# Mutations in a nanobody designed against the ribonuclease P protein component

Target, the ribonuclease P protein component from Mobiluncus: MLAKANRLTRAQDFRQAMREGCHAHCHNMVFHQYLGNGSEPARIGFVVAKRFVKHATGRNLVKRRLRHLVRDRITEFPAGSLNVFYAKAGIAEVDYPQLENQIQILLRKMAHKQHGDRDFVSPSRSC

Starting nanobody, numbered sequentially along the chain: QVQLVETGGGLVQAGGSLRLSCAASGSISSILVVGWFRQAPGKEREFVATILWYIDVTYYADSVKGRFTISRDNGKNMVYLQMHSLKPEDTAIYYCAARPSNGGTRESDFKYWGQGTQVTVSS

All structures and changes in binding described here are computational predictions, not laboratory measurements.

## Val33Leu + Thr50Asn + Glu107Arg

Val33Leu + Thr50Asn + Glu107Arg is a poorer predicted binder than the starting design, which remains the parent. The mutations enlarge a hydrophobic side chain in CDR1, introduce an amide in CDR2 and reverse a charge in CDR3. Neither nanobody is placed reliably on the target, so contacts cannot explain the difference.

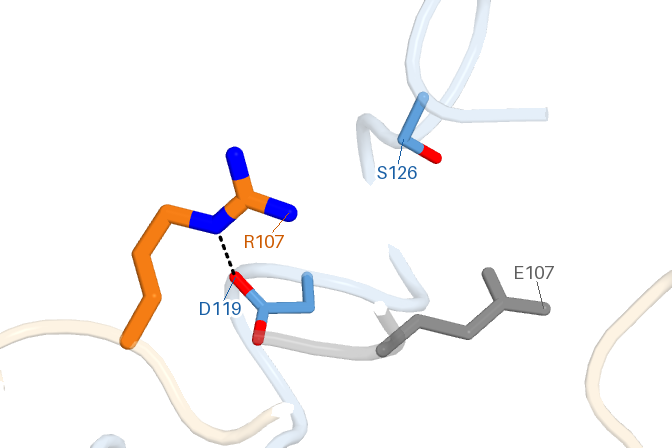
Glu107Arg with the parent overlaid on the variant's pose, showing the old side chain in gray, the new one in orange, and target Asp119 and Ser126 in blue. The close-ups each come from a single predicted structure, whose polar contacts are dashed; the description keeps to bonds found in a majority of the models.

## Ser29Asn + Ser101Phe

Ser29Asn + Ser101Phe also gives a poorer predicted binder. Small hydroxyl side chains give way to an amide in CDR1 and an aromatic ring in CDR3. The binding orientation stays uncertain, leaving the cause unknown.

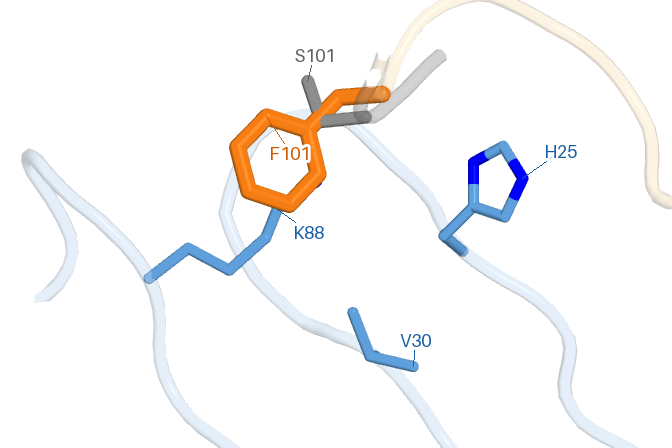
Ser101Phe with target His25, Val30 and Lys88, the parent overlaid on the variant's pose.

## Ser29Glu + Tyr59Gly + Glu107Gly

With Ser29Glu + Tyr59Gly + Glu107Gly, the nanobody is a poorer predicted binder than the parent. CDR1 gains a negative charge, while CDR2 and CDR3 each lose a side chain. Glycine may loosen these regions, but there is no dependable model of the complex to support that idea.

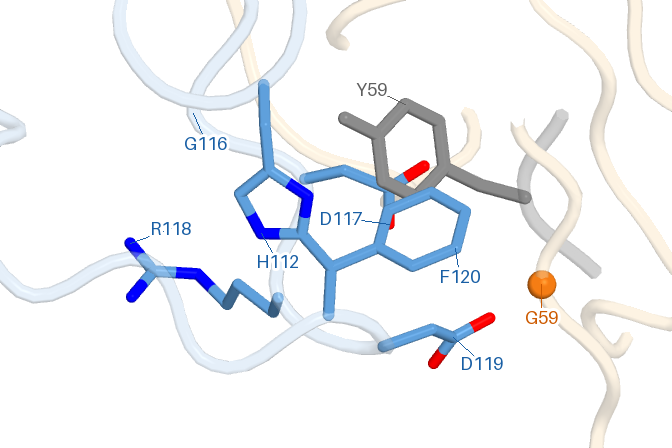
Tyr59Gly with target His112 and the stretch from Gly116 to Phe120.

## Ile55Gln + Asn102Asp

The Ile55Gln + Asn102Asp variant is a poorer predicted binder, and the starting design is retained. A hydrophobic CDR2 side chain becomes polar, and a CDR3 amide becomes an acid of similar shape. Without a settled orientation, neither can be assigned a target partner.

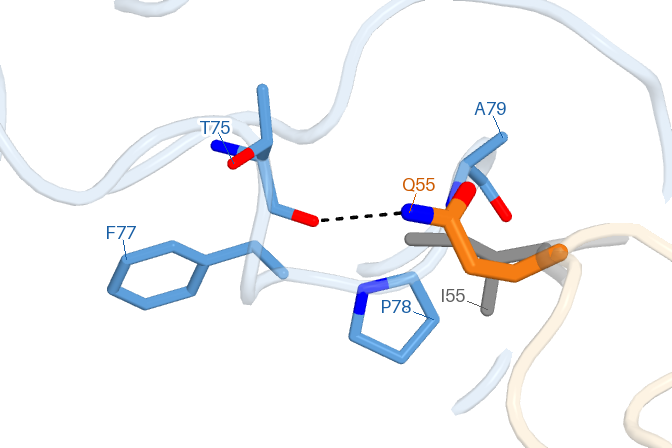
Ile55Gln with target Thr75, Phe77, Pro78 and Ala79, the parent overlaid on the variant's pose.

## Val33Leu + Glu107Arg

Val33Leu + Glu107Arg is a better predicted binder and becomes the parent. The nanobody now takes a defined position, with its Leu33 against target His115, possibly helped by leucine's longer reach. Binder Arg107 has no consistent partner, and the two contributions cannot be separated. The first variant differs from this one only by Thr50Asn, which marks that mutation as unfavorable in this background.

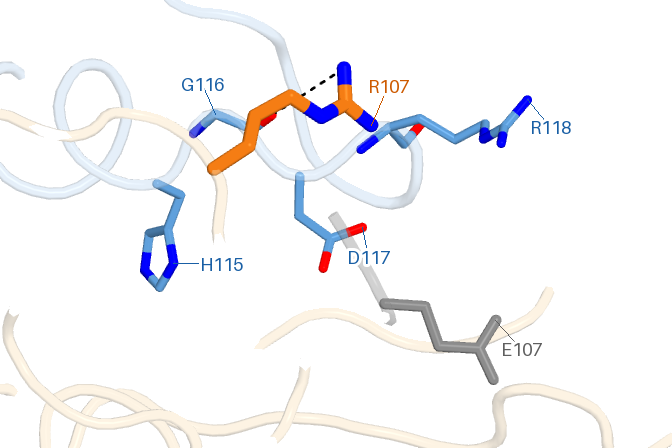
Glu107Arg with target His115, Gly116, Asp117 and Arg118, the starting design overlaid on the variant's pose.

## Ser29His + Ser30Pro + Leu52Thr

Ser29His + Ser30Pro + Leu52Thr yields a far better predicted binder, and all three mutations are carried forward. In CDR1, Ser29 only grazes target Ser39 and Ala79, whereas histidine rests against Ser39. Binder position 30 makes no lasting contact before or after, although proline may stiffen the loop. In CDR2, Leu52 meets target Ala111 and His115, and the smaller threonine keeps only His115.

The nanobody also shifts, bringing its Leu32, Tyr54 and Ile55 against target Leu35, His115 and Arg108, respectively. This broader fit plausibly underlies the gain, which cannot be credited to any single mutation.

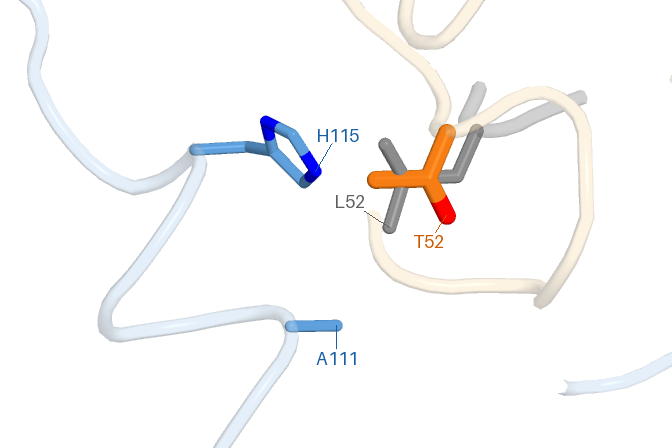
Leu52Thr with target Ala111 and His115.

## Gly104Lys + Thr105Ile

Adding Gly104Lys + Thr105Ile makes a poorer predicted binder. In the parent's CDR3, Gly104 brushes target Tyr34 and Leu35, and Thr105 lies against target Gly21. Neither replacement holds a contact, and binder His29 and Leu32 lose their packing against target Ser39 and Leu35. The bulkier pair may reshape CDR3 enough to disturb the seating of CDR1.

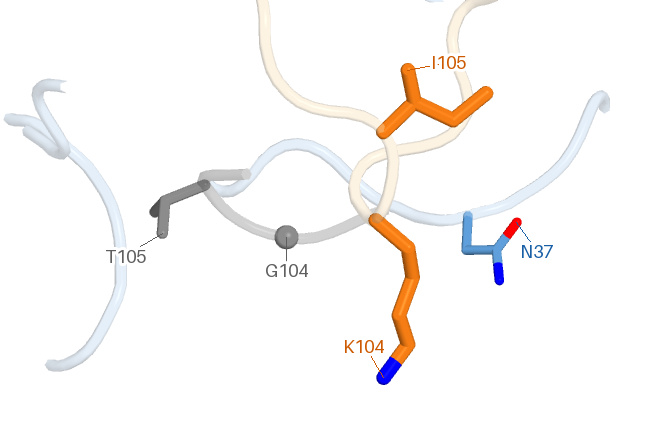
Gly104Lys + Thr105Ile with target Asn37, the parent overlaid on the variant's pose.

## Thr52Arg + Val57Arg + Gly104Gln

Thr52Arg + Val57Arg + Gly104Gln is a far poorer predicted binder. The parent's Thr52 sits against target His115, its Val57 against target Arg108, Ala111 and His112, and its Gly104 lightly against target Tyr34 and Leu35. The variant has no reliable placement. Long, positive side chains probably suit this closely packed helical surface badly, especially near target Arg108, though the loss of glycine may also matter.

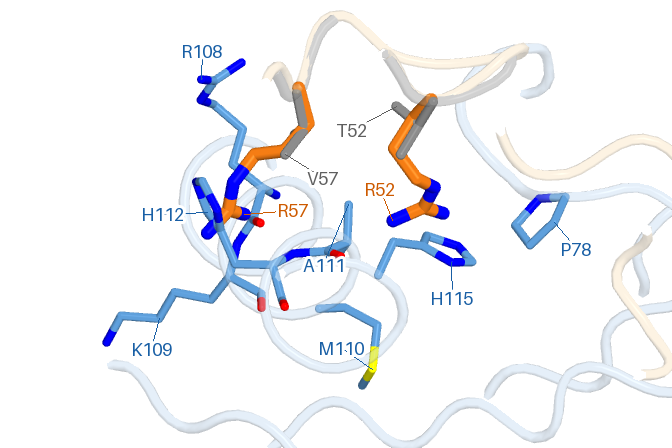
Thr52Arg + Val57Arg with target Arg108, Ala111, His112 and His115, the variant overlaid on the parent's pose.

## Ile55Val + Gly103Ala

Ile55Val + Gly103Ala produces a better predicted binder, which takes over as the parent. Although shorter than isoleucine, binder Val55 keeps the packing against target Glu76, Leu107 and Arg108 and adds Ala111. Binder Gly103 only skims target Tyr34, Gly36 and Asn37, whereas alanine, with its added methyl group, settles against Gly36 and Asn37.

Elsewhere, binder Leu32, Leu33 and Tyr59 gain contacts with target Pro78, Gly116 and Arg118, respectively. Target His115 loses its packing with binder Leu33 and Tyr54, along with its hydrogen bond to Tyr54. The closer fit of small nonpolar groups may outweigh these losses, but neither mutation is tested alone.

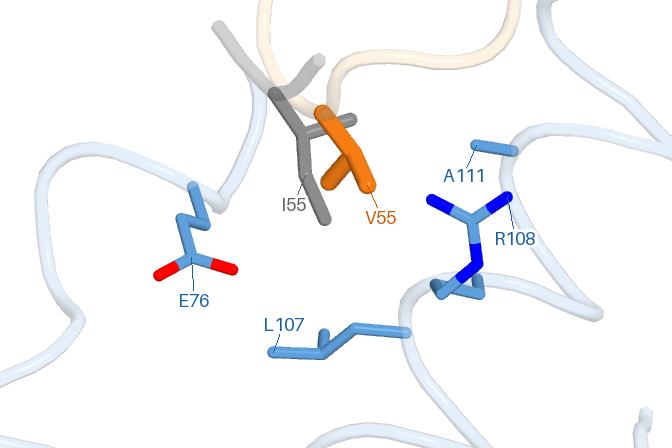
Ile55Val with target Glu76, Leu107, Arg108 and Ala111.

## Val55Thr + Ser101Asn

With Val55Thr + Ser101Asn, the design is a far poorer predicted binder. The parent's Val55 packs among target Glu76, Leu107, Arg108 and Ala111, and its Ser101 hydrogen-bonds to the backbone of target Gly36. The variant cannot be positioned with confidence. Threonine keeps valine's shape but may bring a hydroxyl into a site that prefers carbon, while asparagine may not reproduce serine's bonding geometry.

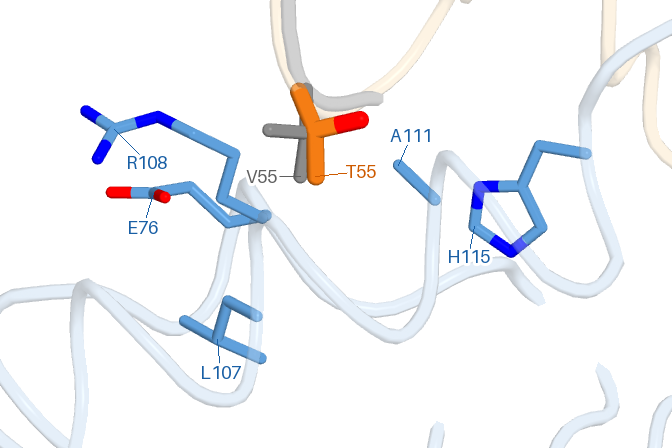
Val55Thr with target Glu76, Leu107, Arg108, Ala111 and His115.

## Tyr54Phe + Thr105Pro

The Tyr54Phe + Thr105Pro variant is a much poorer predicted binder. Binder Phe54 preserves the ring's packing against target Glu76, Phe77 and Pro78, but tyrosine's hydrogen bond to the target Ala79 backbone disappears. Binder position 105 trades a glancing contact with target Ser126 for packing against target Arg118, which binder Tyr59 loses. Binder Leu33 gains target Asp117. The missing hydroxyl is a plausible cause, as is proline's constraint on CDR3.

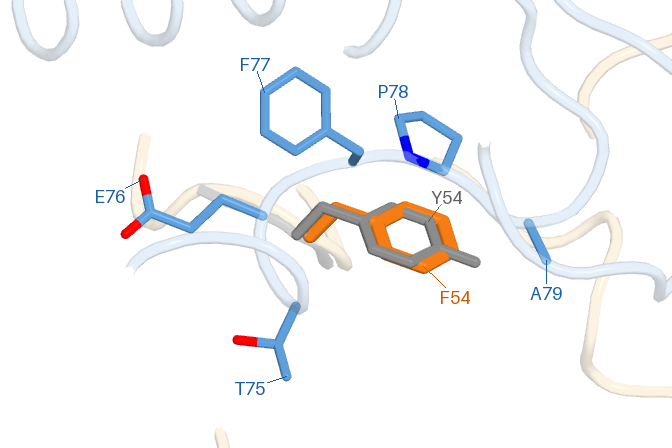
Tyr54Phe with the target stretch from Thr75 to Ala79.

## Asp56Glu + Ser101Tyr

Asp56Glu + Ser101Tyr is a poorer predicted binder than the parent. Binder position 56 hydrogen-bonds to target Arg108 through its own backbone, and that bond survives the longer side chain. Binder Tyr101 replaces serine's bond to the target Gly36 backbone with one to the Ala79 backbone, and lies against target Leu35 and Gly36. Meanwhile, binder Arg99 loses its bond to the target His115 backbone. The new contacts apparently fail to compensate for the original CDR3 hydrogen bonds.

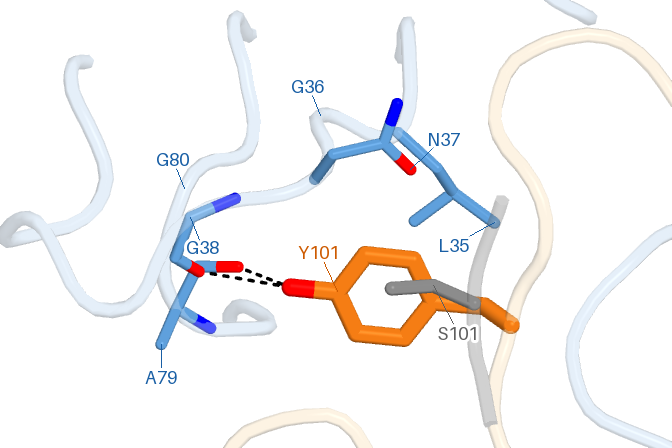
Ser101Tyr with target Leu35, Gly36, Asn37 and Ala79.

## Thr52Phe + Ser101Val

Thr52Phe + Ser101Val results in a far poorer predicted binder. Binder Phe52 reaches target Ala111 and Gln114 as well as His115. Binder Val101 meets target Leu35 and Pro78 but has no hydroxyl to bond with Gly36. The nanobody moves, so that its Pro30 contacts target Ser39 and Ala79 and its Leu33 contacts target His115, while its Leu32 leaves target Leu35, Pro78 and His115. Extra local packing seems to come at the cost of the wider fit.

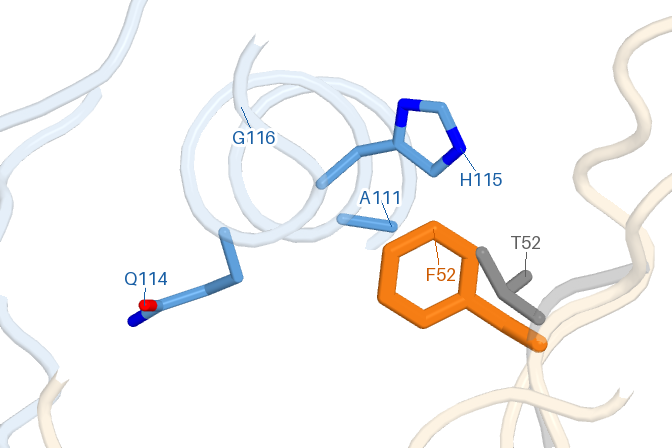
Thr52Phe with target Ala111, Gln114, His115 and Gly116.

## His29Ser + Thr52Phe

His29Ser + Thr52Phe is likewise a far poorer predicted binder. Serine at binder position 29 keeps target Ser39 but loses Ala79, and binder Phe52 covers target Ala111 in addition to His115. Target His115 gains packing with binder Leu33 and Tyr59 and a hydrogen bond with binder Thr50, but parts from binder Leu32. Binder Leu33 and Val55 also lose target Gly116 and Ala111, respectively. Both Phe52 variants separate Leu32 from His115, suggesting that the ring is disruptive, although it is never tested alone.

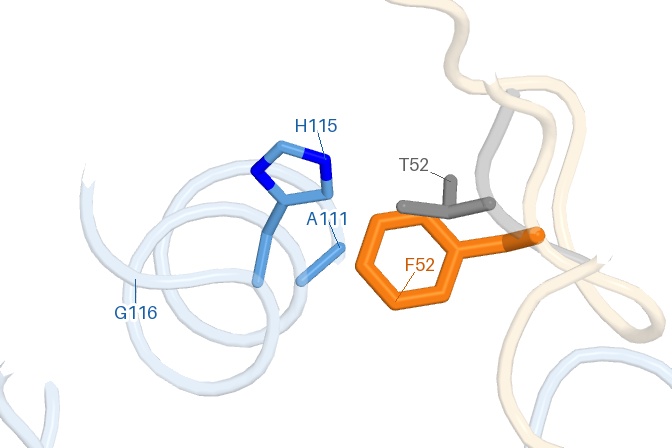
Thr52Phe with target Ala111, His115 and Gly116.

## Arg106Asn + Ser108Ala

Introducing Arg106Asn + Ser108Ala into CDR3 gives a much poorer predicted binder. Binder Arg106 has only marginal contact with target Ser124, Arg125 and Ser126, and asparagine holds none. Binder Ala108 reaches target Phe120, where serine has no steady partner. The damage may be indirect, since binder Leu32 and Leu33 lose target Leu35 and Gly116, and binder Arg99 loses its hydrogen bond to the target His115 backbone.

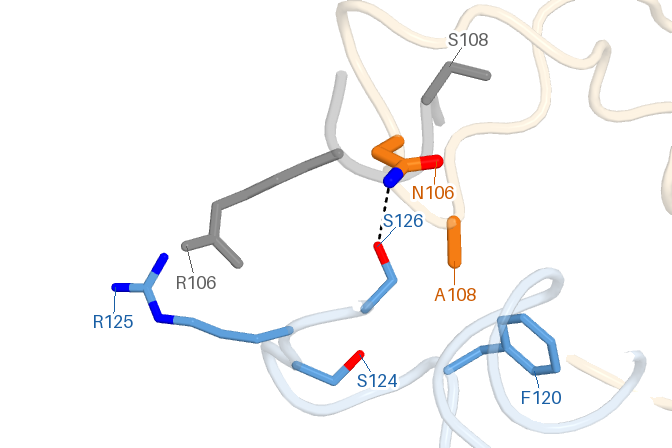
Arg106Asn + Ser108Ala with target Phe120, Ser124, Arg125 and Ser126.

## Tyr54Phe + Arg99Lys + Thr105Pro

Tyr54Phe + Arg99Lys + Thr105Pro is a far poorer predicted binder. In the parent, Tyr54 bonds to the target backbone at Ala79, Arg99 does so at Gln114 and His115, and Thr105 grazes target Ser126. Tyr54Phe + Thr105Pro alone retains a defined orientation, but adding Arg99Lys leaves it uncertain. Lysine preserves the charge, so arginine's reach and branched hydrogen-bonding group may be what matters here.

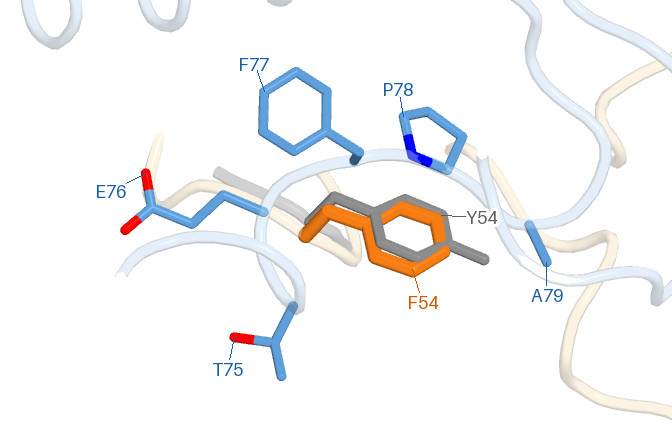
Tyr54Phe with target Thr75, Glu76, Phe77, Pro78 and Ala79.

## Tyr54Leu + Ser108Asp

With Tyr54Leu + Ser108Asp, the nanobody is a far poorer predicted binder. Leucine lacks both the ring that lies against target Glu76, Phe77 and Pro78 and the hydroxyl that bonds to Ala79. Aspartate adds a charge at binder position 108, which has no steady contact in the parent. No reliable complex emerges, so the loss of tyrosine is a likely but unproven cause.

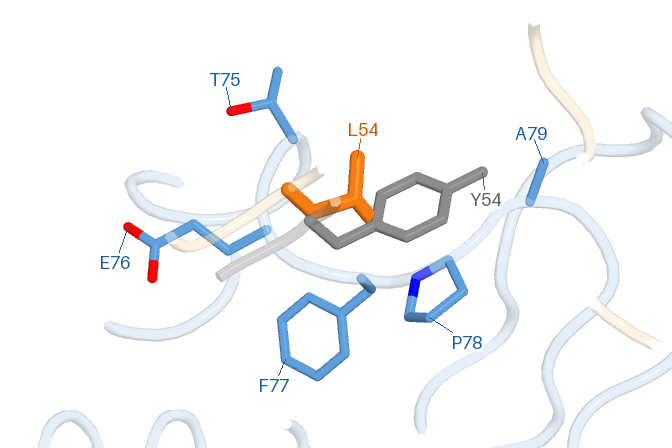
Tyr54Leu with the target stretch from Thr75 to Ala79.

## The resulting design and what the predictions favor

The best predicted binder overall carries Ser29His + Ser30Pro + Val33Leu + Leu52Thr + Ile55Val + Gly103Ala + Glu107Arg. It is a far better predicted binder than the starting nanobody, and its interface is modelled with moderate confidence.

Final sequence: QVQLVETGGGLVQAGGSLRLSCAASGSIHPILLVGWFRQAPGKEREFVATITWYVDVTYYADSVKGRFTISRDNGKNMVYLQMHSLKPEDTAIYYCAARPSNAGTRRSDFKYWGQGTQVTVSS

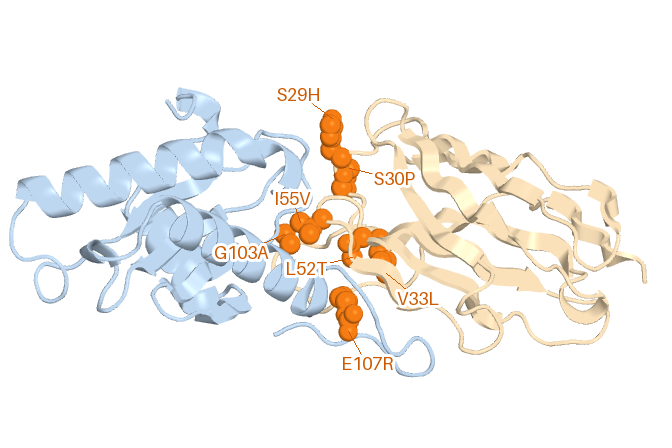
The whole final complex, with the target in pale blue, the binder in pale orange and the side chains that differ from the start as orange spheres.

Against the target helix spanning Leu107 to His115, the predictions favor compact CDR2 side chains: threonine at 52 and valine at 55 and 57. Binder Asp56 adds a backbone hydrogen bond to target Arg108, and binder Tyr59 bonds to target His112. Tyrosine is favored at binder position 54, where it combines ring packing along target Glu76 to Pro78 with a bond to the Ala79 backbone.

In CDR1, the favored design sets His29 against target Ser39 and Ala79, hydrophobic Leu32 among target Leu35, Pro78 and His115, and Leu33 against target Gly116. In CDR3, it uses Arg99 and the small, polar Ser101 to hydrogen-bond to the target backbone, and Ala103 to fit against target Gly36 and Asn37. Binder Arg107, initially without a partner, forms a salt bridge with target Asp117. Binder Phe110 and framework Phe47 supply aromatic packing against target Phe120.

The predictions disfavor asparagine at binder position 50. They also disfavor variants with bulky residues at 52, arginine at 57, polar residues at 55, or replacements for Tyr54, Arg99 or Ser101. Even the lightly engaged binder positions 104 to 106 and 108 appear best left unchanged. Because the mutations come in groups, most of these preferences are inferences from combinations.